A nanobody against a DUF5615 domain-containing protein

The surface covered by this nanobody lay along a strand near the C-terminus of the target, a DUF5615 domain-containing protein from the TACK group. It offered exposed backbone for hydrogen bonding, aromatic side chains for packing, and charged residues on the neighbouring loops and helices. All structures and outcomes described here were computed, and none was tested by experiment.

Target sequence: MLPPRRRLAKGSSLPNILADENIESSIKFLKLKGFDVKHAPKGSRNSELLSLAEREERVLLTHDHDFLRIESYKPVSGTLVLLVYSIAEMEEVLLRFFEKFTFEEIKGKAFLLTKEGFFIFEEEK

Starting nanobody: QVQLVESGGGLVQTGDSLRLSCAASGRTSDIFLIGWFRQAPGKERELVAAINWKSGRRYYADFAKGRFTISRDNAKNMLYLRMSSLKPEDTAVYYCAAKVEDSFEPAASSWDYWGQGTQVTVSS

Modelled complex:
């Protein structure tokens, strides 16, 4: 059996995170906040990242805007693309995001996270 | 040149639904992104929702989560915004806008063509 998921202060379970290699500055903060964060293997291709994220039920965290093309990069466990780069901004934006969206709301979608707000990416049916 | 004409605005009550329409004409084959911005009194224009005209990929601001649906009819060159569960804070002028570059940018200054706007007023 998998271990139980950790919980947010507001009672929602914390999603597990797969951090793309270009998100290294965010990892320490997330772990201190109780997230289970796995670092993607160095040199992973986009398809390998998505396969790993889906298999381990982890939300993918990246700066790579290619993942917003969701018809090519299916966000099965959810994908967050950050448009902020400083450690302080990433921490603020990620805290606000996870206070607003649960794992169930993140699954199947890609998001662009900016200082102005969050944008949700969906395929037209 | 692309022309955009909005319609469907009006006065509604909290909890109501409303559908906005935007008719696109001219060189509509140049459009990559088309969407809706809104501007409340004393505020800047903010992106509500957009759609990639060719792929159908949809984009929503977080405040539109679960309440607004963007759609298109390419045969008629129409863009729609279905707004449900309307709240007084949704009161704004709604603008149809189009972008000729295939890059998503939420800032209004990066969008190329604009309609005249249609007023939506949600009373308590």
């Amino acid at each position: 059996m998998l271990p139980p998921r950790r919980r947010l202060a507001k009672g929602s379970s914390l999603p597990n995170i797969l951090a793309d290699e270009n998100i290294e500055s965010s990892i320490k903060f997330l772990k201190l906040k109780g997230f289970d964060v796995k670092h993607a293997p160095k040199g992973s291709r986009n398809s390998e990242l998505l396969s790993l994220a889906e298999r381990e039920e982890r939300v993918l965290l990246t700066h790579d805007h290619d993942f917003l093309r969701i018809e090519s990069y299916k966000p099965v466990s959810g994908t967050l693309v950050l448009l902020v780069y400083s450690i302080a901004e990433m921490e603020e934006v990620l805290l606000r995001f996870f206070e607003k969206f649960t794992f169930e709301e993140i699954k199947g979608k890609a998001f662009l996270l900016t200082k102005e707000g969050f944008f949700i990416f969906e395929e037209e049916k | 040149q692309v022309q955009l004409v909005e319609s469907g605005g009006g006065l509604v009550q909290t909890g109501d639904s409303l559908r906005l329409s935007c008719a696109a004409s001219g060189r509509t084959s140049d459009i990559f992104l088309i969407g809706w911005f809104r501007q409340a009194p004393g505020k800047e224009r903010e992106l509500v929702a957009a759609i990639n005209w060719k792929s159908g990929r949809r984009y929503y601001a977080d405040f539109a989560k679960g309440r607004f649906t963007i759609s298109r009819d390419n045969a008629k060159n129409m863009l729609y915004l279905r707004m449900s569960s309307l709240k007084p804070e949704d009161t704004a002028v709604y603008y149809c806008a189009a972008k000729v570059e295939d890059s998503f940018e939420p800032a209004a200054s990066s969008w190329d063509y604009w309609g005249q706007g249609t007023q939506v007023t949600v009373s308590s």

Residues are numbered sequentially along each chain, without an antibody numbering scheme. At the start, binder Gly56, Arg58, Tyr60 and Asp62, from CDR2 and the adjoining framework, made backbone hydrogen bonds with target Glu124, Glu122, Ile120 and Phe118, respectively. Binder Phe104 and Pro106, in CDR3, both lay against target Phe119. Each trial altered the best design so far, called the parent, and substitutions were carried forward only when they improved on it.

Trial 1 combined R57F and R58D in CDR2, and predicted binding was much weaker. In the parent, binder Arg57 packed against target Ile70 and formed a salt bridge with Glu71, while binder Arg58 lay along target Glu122 to Glu124. The variant could not be placed reliably. Removing two positive charges and adding a negative one probably suited this acidic patch poorly.

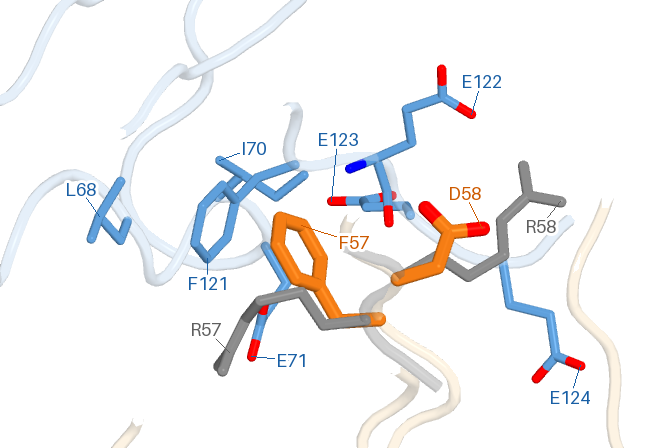
R57F and R58D, laid onto the parent's pose near target Ile70, Glu71 and Glu122 to Glu124, with old side chains gray, new ones orange and target residues blue. Throughout, dashed lines are the polar contacts of just the one model drawn; a bond that most other predictions lack is treated as absent in the text.

Trial 2 paired I51V with R58S, and predicted affinity fell. Binder Ile51, also in CDR2, had only grazed target Glu124, whereas binder Arg58 packed against it. Serine may have been too short to do the same, but there was no dependable pose to confirm this, and the two effects were not separated.

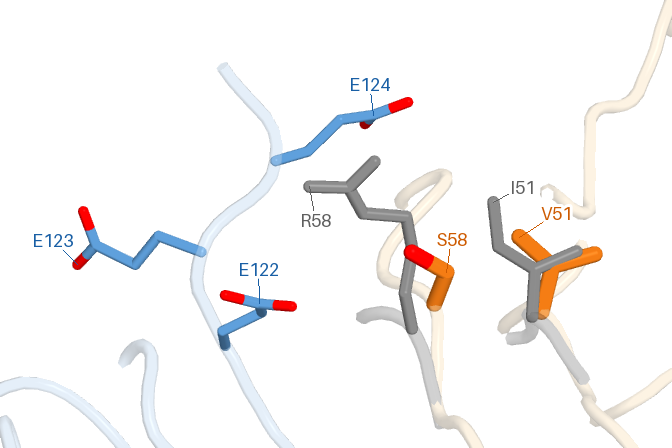
R58S and I51V beside target Glu122, Glu123 and Glu124.

With S55H and P106K, the design in trial 3 was predicted to bind worse. Binder Ser55 in CDR2 had scarcely reached target Glu71, while binder Pro106 rested on target Phe119. The new arrangement was uncertain, although a flexible, charged lysine would plausibly fit an aromatic face less well than a compact proline ring.

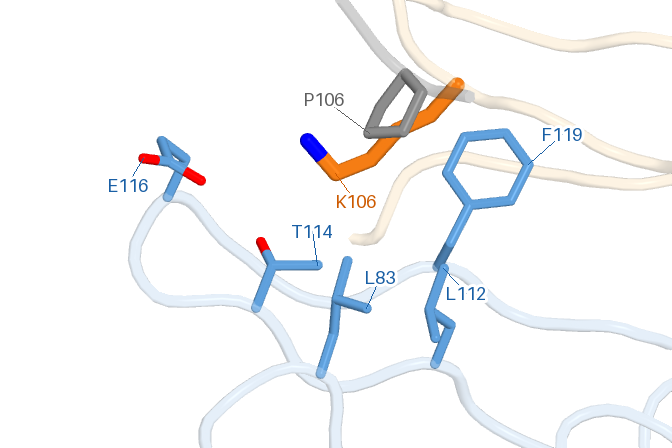
P106K near target Leu112, Glu116 and Phe119.

Trial 4 introduced I51M and P106E, and the modelled interface deteriorated. Again no trustworthy pose emerged. Neither charge had helped where binder Pro106 met target Phe119, though each had been accompanied by a second substitution.

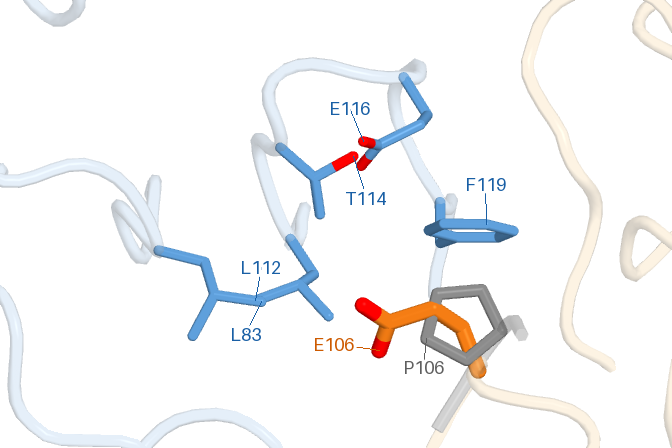
P106E near target Leu112, Glu116 and Phe119.

Y59H, alone in trial 5, was expected to reduce affinity. Binder Tyr59 in CDR2 had packed against target Phe121. The variant's contacts could not be established, but the smaller, more polar histidine was probably a poorer partner for that phenyl ring.

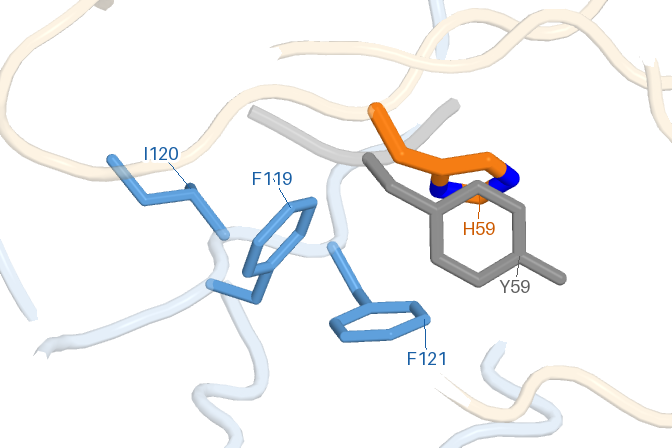
Y59H beside target Phe119, Ile120 and Phe121.

Trial 6 made the single substitution P106N, and predicted affinity fell sharply. With the proline that had rested on target Phe119 gone, the binder had no convincing placement. Proline both supplies nonpolar surface and restricts the backbone, and either property could have mattered.

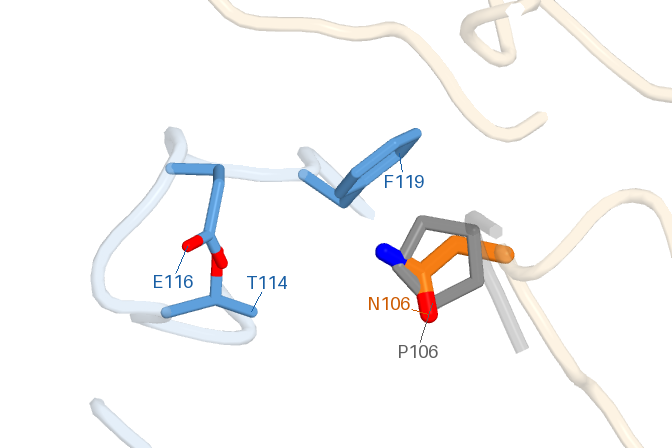
P106N near target Thr114, Glu116 and Phe119.

In trial 7, I51R and R58H together gave weaker predicted binding. Both binder positions had faced target Glu124, and their new contacts were unresolved. Position 51 usually points into a nanobody's own fold, where arginine may be hard to accommodate, but this pair could not show which change was responsible.

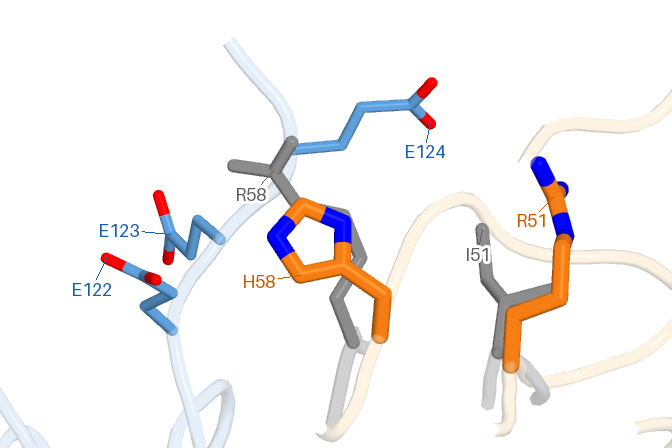
R58H and I51R beside target Glu122, Glu123 and Glu124.

Trial 8 combined R57H with V100L, and predicted binding was much stronger. Binder His57 packed against target Ile70 and Glu71, giving up the arginine's salt bridge. Binder position 100, in CDR3, made no lasting target contact as either valine or leucine. Elsewhere, binder Phe104 left target Phe119 and gained Leu68 and Arg69, and binder Arg58 lost its backbone bond to target Glu122. The gain may have reflected a resettling of the loops, to which either substitution could have contributed. This design became the parent.

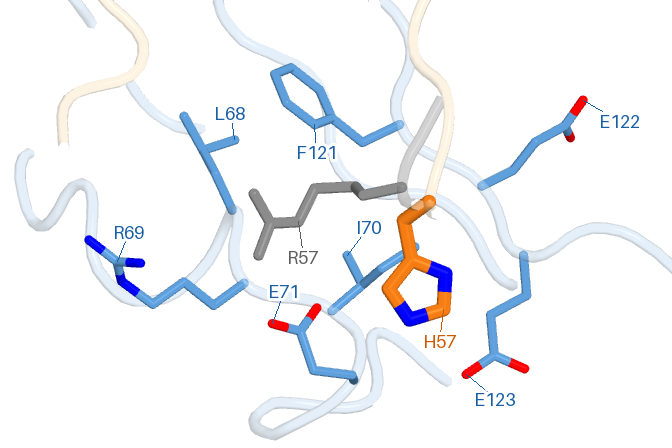
R57H among target Arg69, Ile70, Glu71 and Glu123.

Trial 9 introduced Y59K, and predicted affinity fell. Binder Lys59 still touched target Phe121, but binder Arg58 lost its packing and salt bridge with target Glu124 while regaining the backbone bond to Glu122. Binder Phe104 exchanged target Leu68 for Leu112. A likely cost was placing a charge against an aromatic surface.

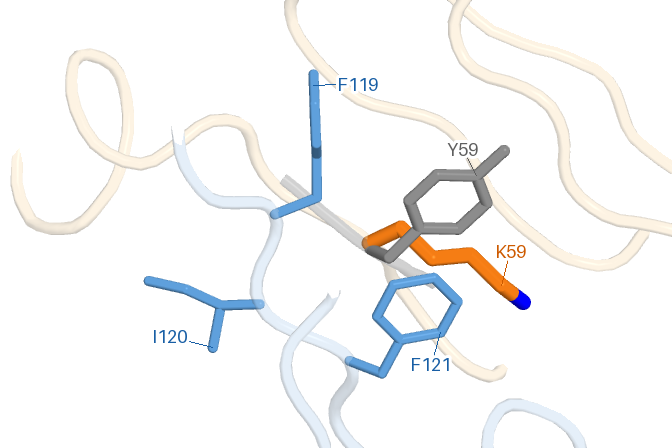
Y59K beside target Phe119, Ile120 and Phe121.

The variant in trial 10, carrying H57R and P106V, was predicted to bind worse. Binder Arg57 recovered the salt bridge with target Glu71. Binder Val106 kept the proline's contact with target Phe119 but touched Thr114 and Glu116 in place of Leu112. Restoring an ion pair was therefore no guarantee of improvement, and the valine's more polar surroundings may have counted against it.

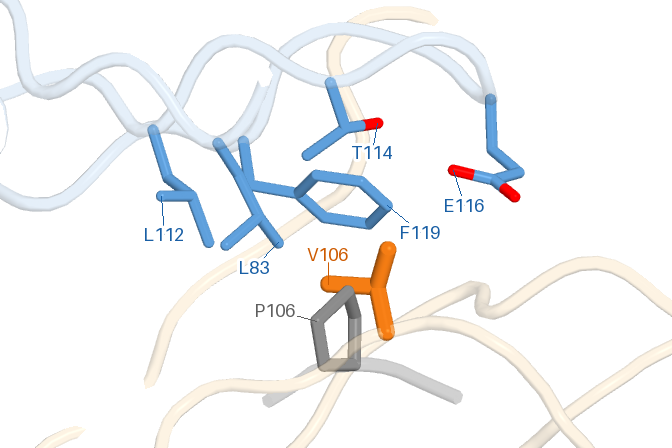
P106V near target Leu112, Thr114, Glu116 and Phe119.

Trial 11 joined F32V to Y59H, and the modelled interface deteriorated badly. Binder Phe32 in CDR1 had only brushed target Arg69, and binder Tyr59 had lain on target Phe121. No reliable pose was found. Histidine at 59 had already been unfavorable alone, and shrinking Phe32 may also have removed support for the binder's loops.

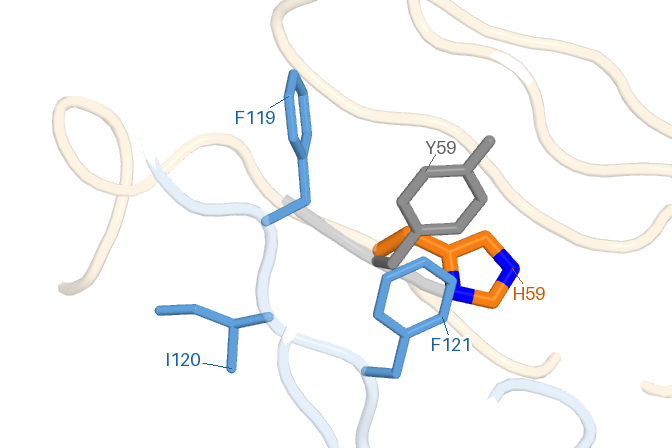
Y59H with target Phe119 to Phe121.

Trial 12 made R58H alone, and predicted affinity rose. Binder His58 still packed against target Glu124, with a hydrogen bond replacing the salt bridge. A compact polar ring apparently served better here than a long charged chain. The same substitution had appeared in trial 7, suggesting that I51R or the different parent accounted for that loss. His58 was carried forward.

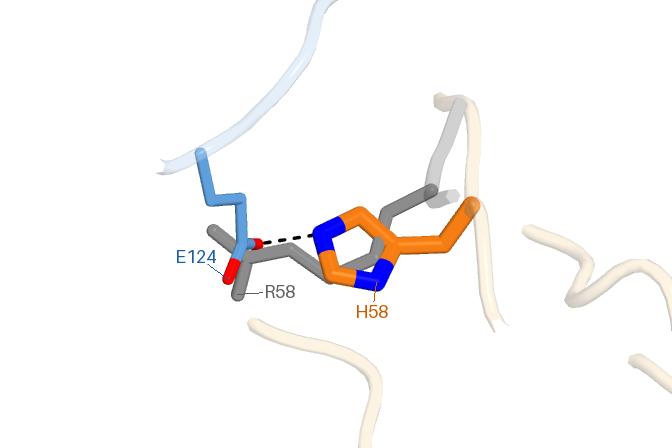
R58H beside target Glu124.

D102G and P106V, both in CDR3, gave far weaker predicted binding in trial 13. The salt bridge from binder Asp102 to target Arg69 gave way to a backbone hydrogen bond from glycine. Binder Pro106 had touched target Leu83, Leu112 and Phe119, whereas valine reached only Phe119. Either loss could have mattered, as could the flexibility added by glycine.

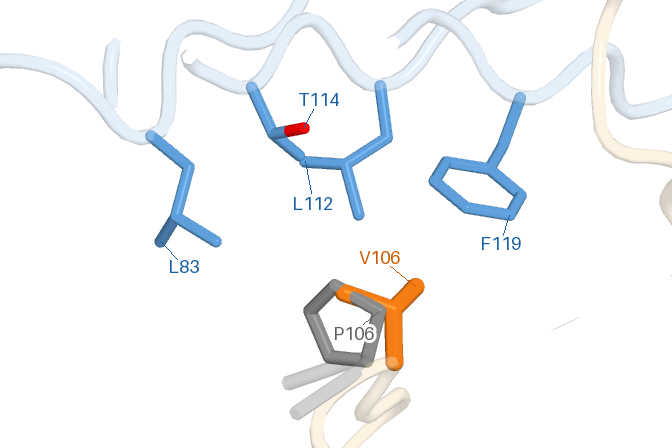
P106V near target Leu83, Leu112 and Phe119.

Trial 14 made the reversion H57R by itself, and predicted affinity dropped steeply. In this parent, binder His57 lay against target Glu71 and Glu123, and the arginine variant could not be positioned with confidence. This isolated a preference for histidine despite the acidic surroundings, although the contacts did not explain it.

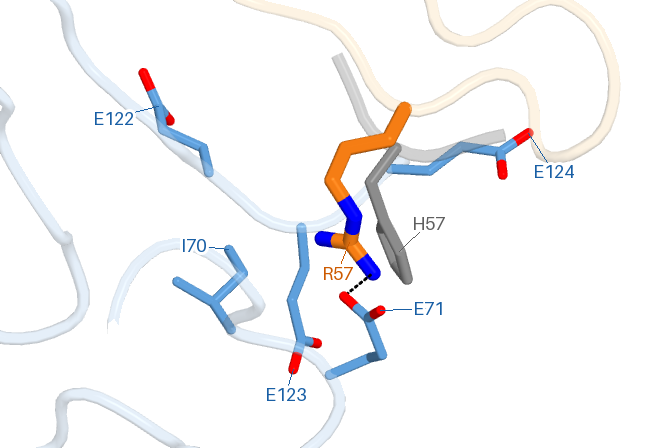
H57R among target Ile70, Glu71 and Glu123.

Trial 15 paired Y59M with E105I, and the modelled interface improved. Binder Met59 kept the tyrosine's contacts with target Phe119 and Phe121. In CDR3, Glu105 had hardly reached target Leu83, whereas Ile105 packed against it. Binder Pro106 lost its own contact with that leucine, and binder His58 gained a backbone bond to target Glu122. Both new side chains plausibly suited their nonpolar partners, but neither was tested alone. Both entered the parent.

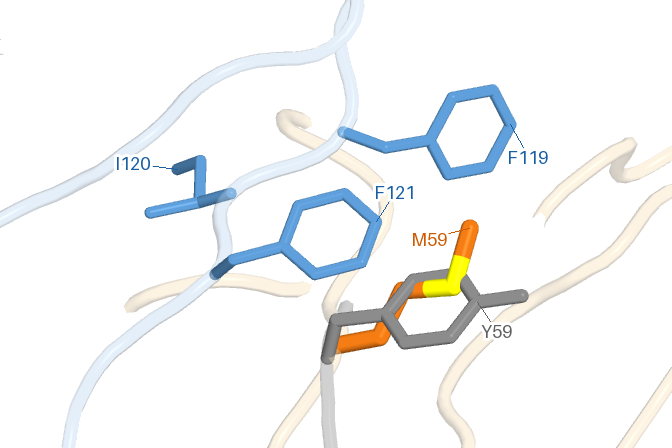
Y59M beside target Phe119, Ile120 and Phe121.

In trial 16, M59G and I105Y were expected to reduce affinity greatly. Binder Gly59 had no side chain to cover target Phe119 and Phe121. Binder Tyr105 kept target Leu83 and added His65, but target Arg69 lost both its salt bridge with binder Asp102 and its packing with binder Phe104. The new contacts apparently could not offset the bare aromatic patch and the altered CDR3.

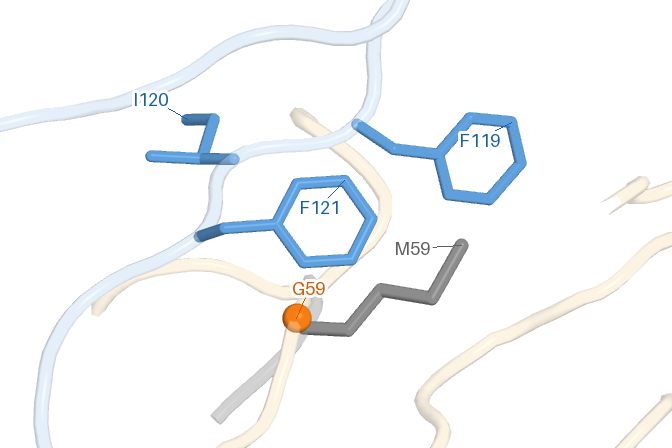
M59G beside target Phe119, Ile120 and Phe121.

Trial 17 introduced F104Y, and predicted binding was essentially unchanged. Binder Tyr104 retained target Leu68 and Phe121 but no longer packed against Arg69, while binder His57 gained a hydrogen bond to target Glu71. The added hydroxyl seemed tolerated without benefit, and the parent kept Phe104.

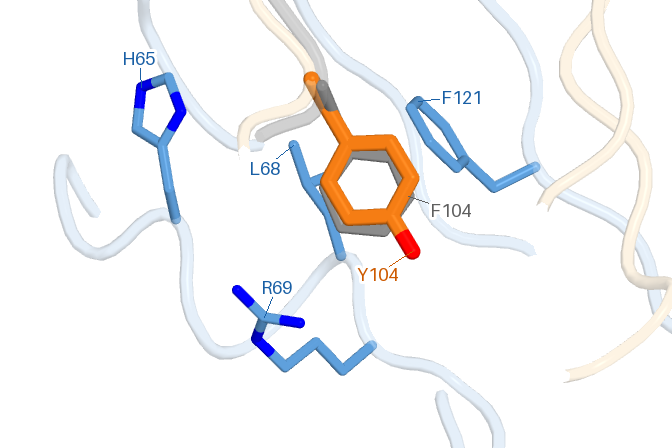
F104Y among target His65, Leu68, Arg69 and Phe121.

With H58V and P106D, the design in trial 18 was predicted to bind much worse. Binder Val58 preserved the backbone bond to target Glu122 and packed against Glu122 and Glu124. Binder Asp106 kept target Phe119 but lost Leu112, and binder Ile105 came away from target Leu83. A carboxylate on this hydrophobic patch was a plausible cause, though the valine may have contributed.

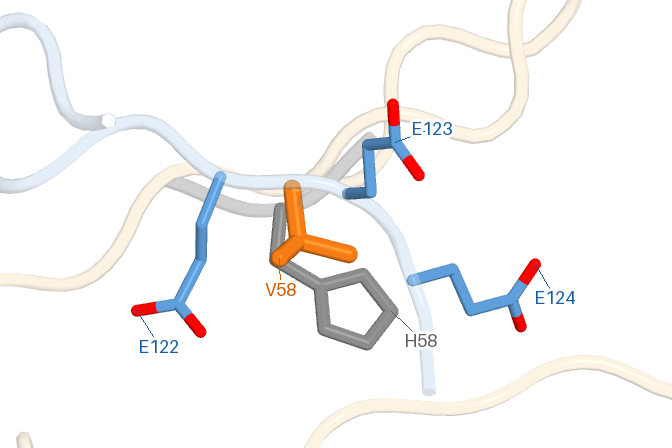
H58V beside target Glu122, Glu123 and Glu124.

The best design overall came from trial 15. It carried R57H, R58H, Y59M, V100L and E105I, and its predicted binding was much stronger than that of the starting nanobody, with a confidently modelled interface.

Final nanobody: QVQLVESGGGLVQTGDSLRLSCAASGRTSDIFLIGWFRQAPGKERELVAAINWKSGHHMYADFAKGRFTISRDNAKNMLYLRMSSLKPEDTAVYYCAAKLEDSFIPAASSWDYWGQGTQVTVSS

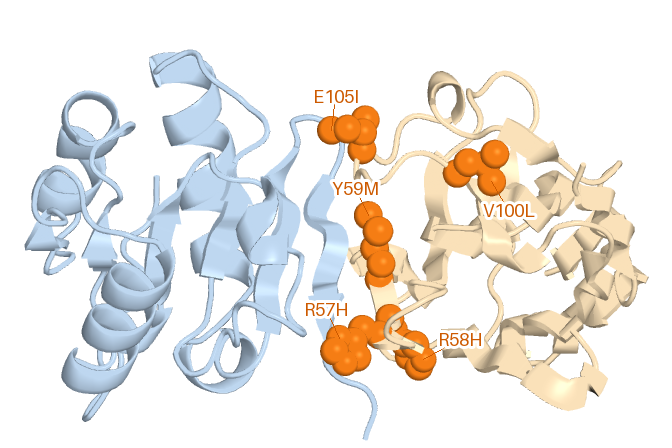
The whole final complex, with the target pale blue, the binder pale orange and the side chains that differ from the start as orange spheres.

Against this target, the predictions favored a binder that paired its backbone with the exposed strand, through binder His58, Tyr60 and Asp62, and covered the adjacent hydrophobic surface. That cover came from methionine or tyrosine at binder position 59 on target Phe119 and Phe121, an aromatic ring at 104 on target Leu68 and Phe121, isoleucine at 105 on target Leu83, and proline at 106 on target Leu112 and Phe119. Salt bridges from binder Asp62, Lys65 and Asp102 reached target Lys100, Glu122 and Arg69, respectively. Beside the target's glutamates, histidine was favored over arginine at binder positions 57 and 58.

The predictions disfavored histidine or lysine at binder position 59, and glycine at 59 or 102 appeared only in much poorer double variants. Every design that replaced binder Pro106 also lost predicted affinity, although only asparagine was tested alone. Overall, they favored keeping nonpolar side chains on the hydrophobic patch and charged ones off it.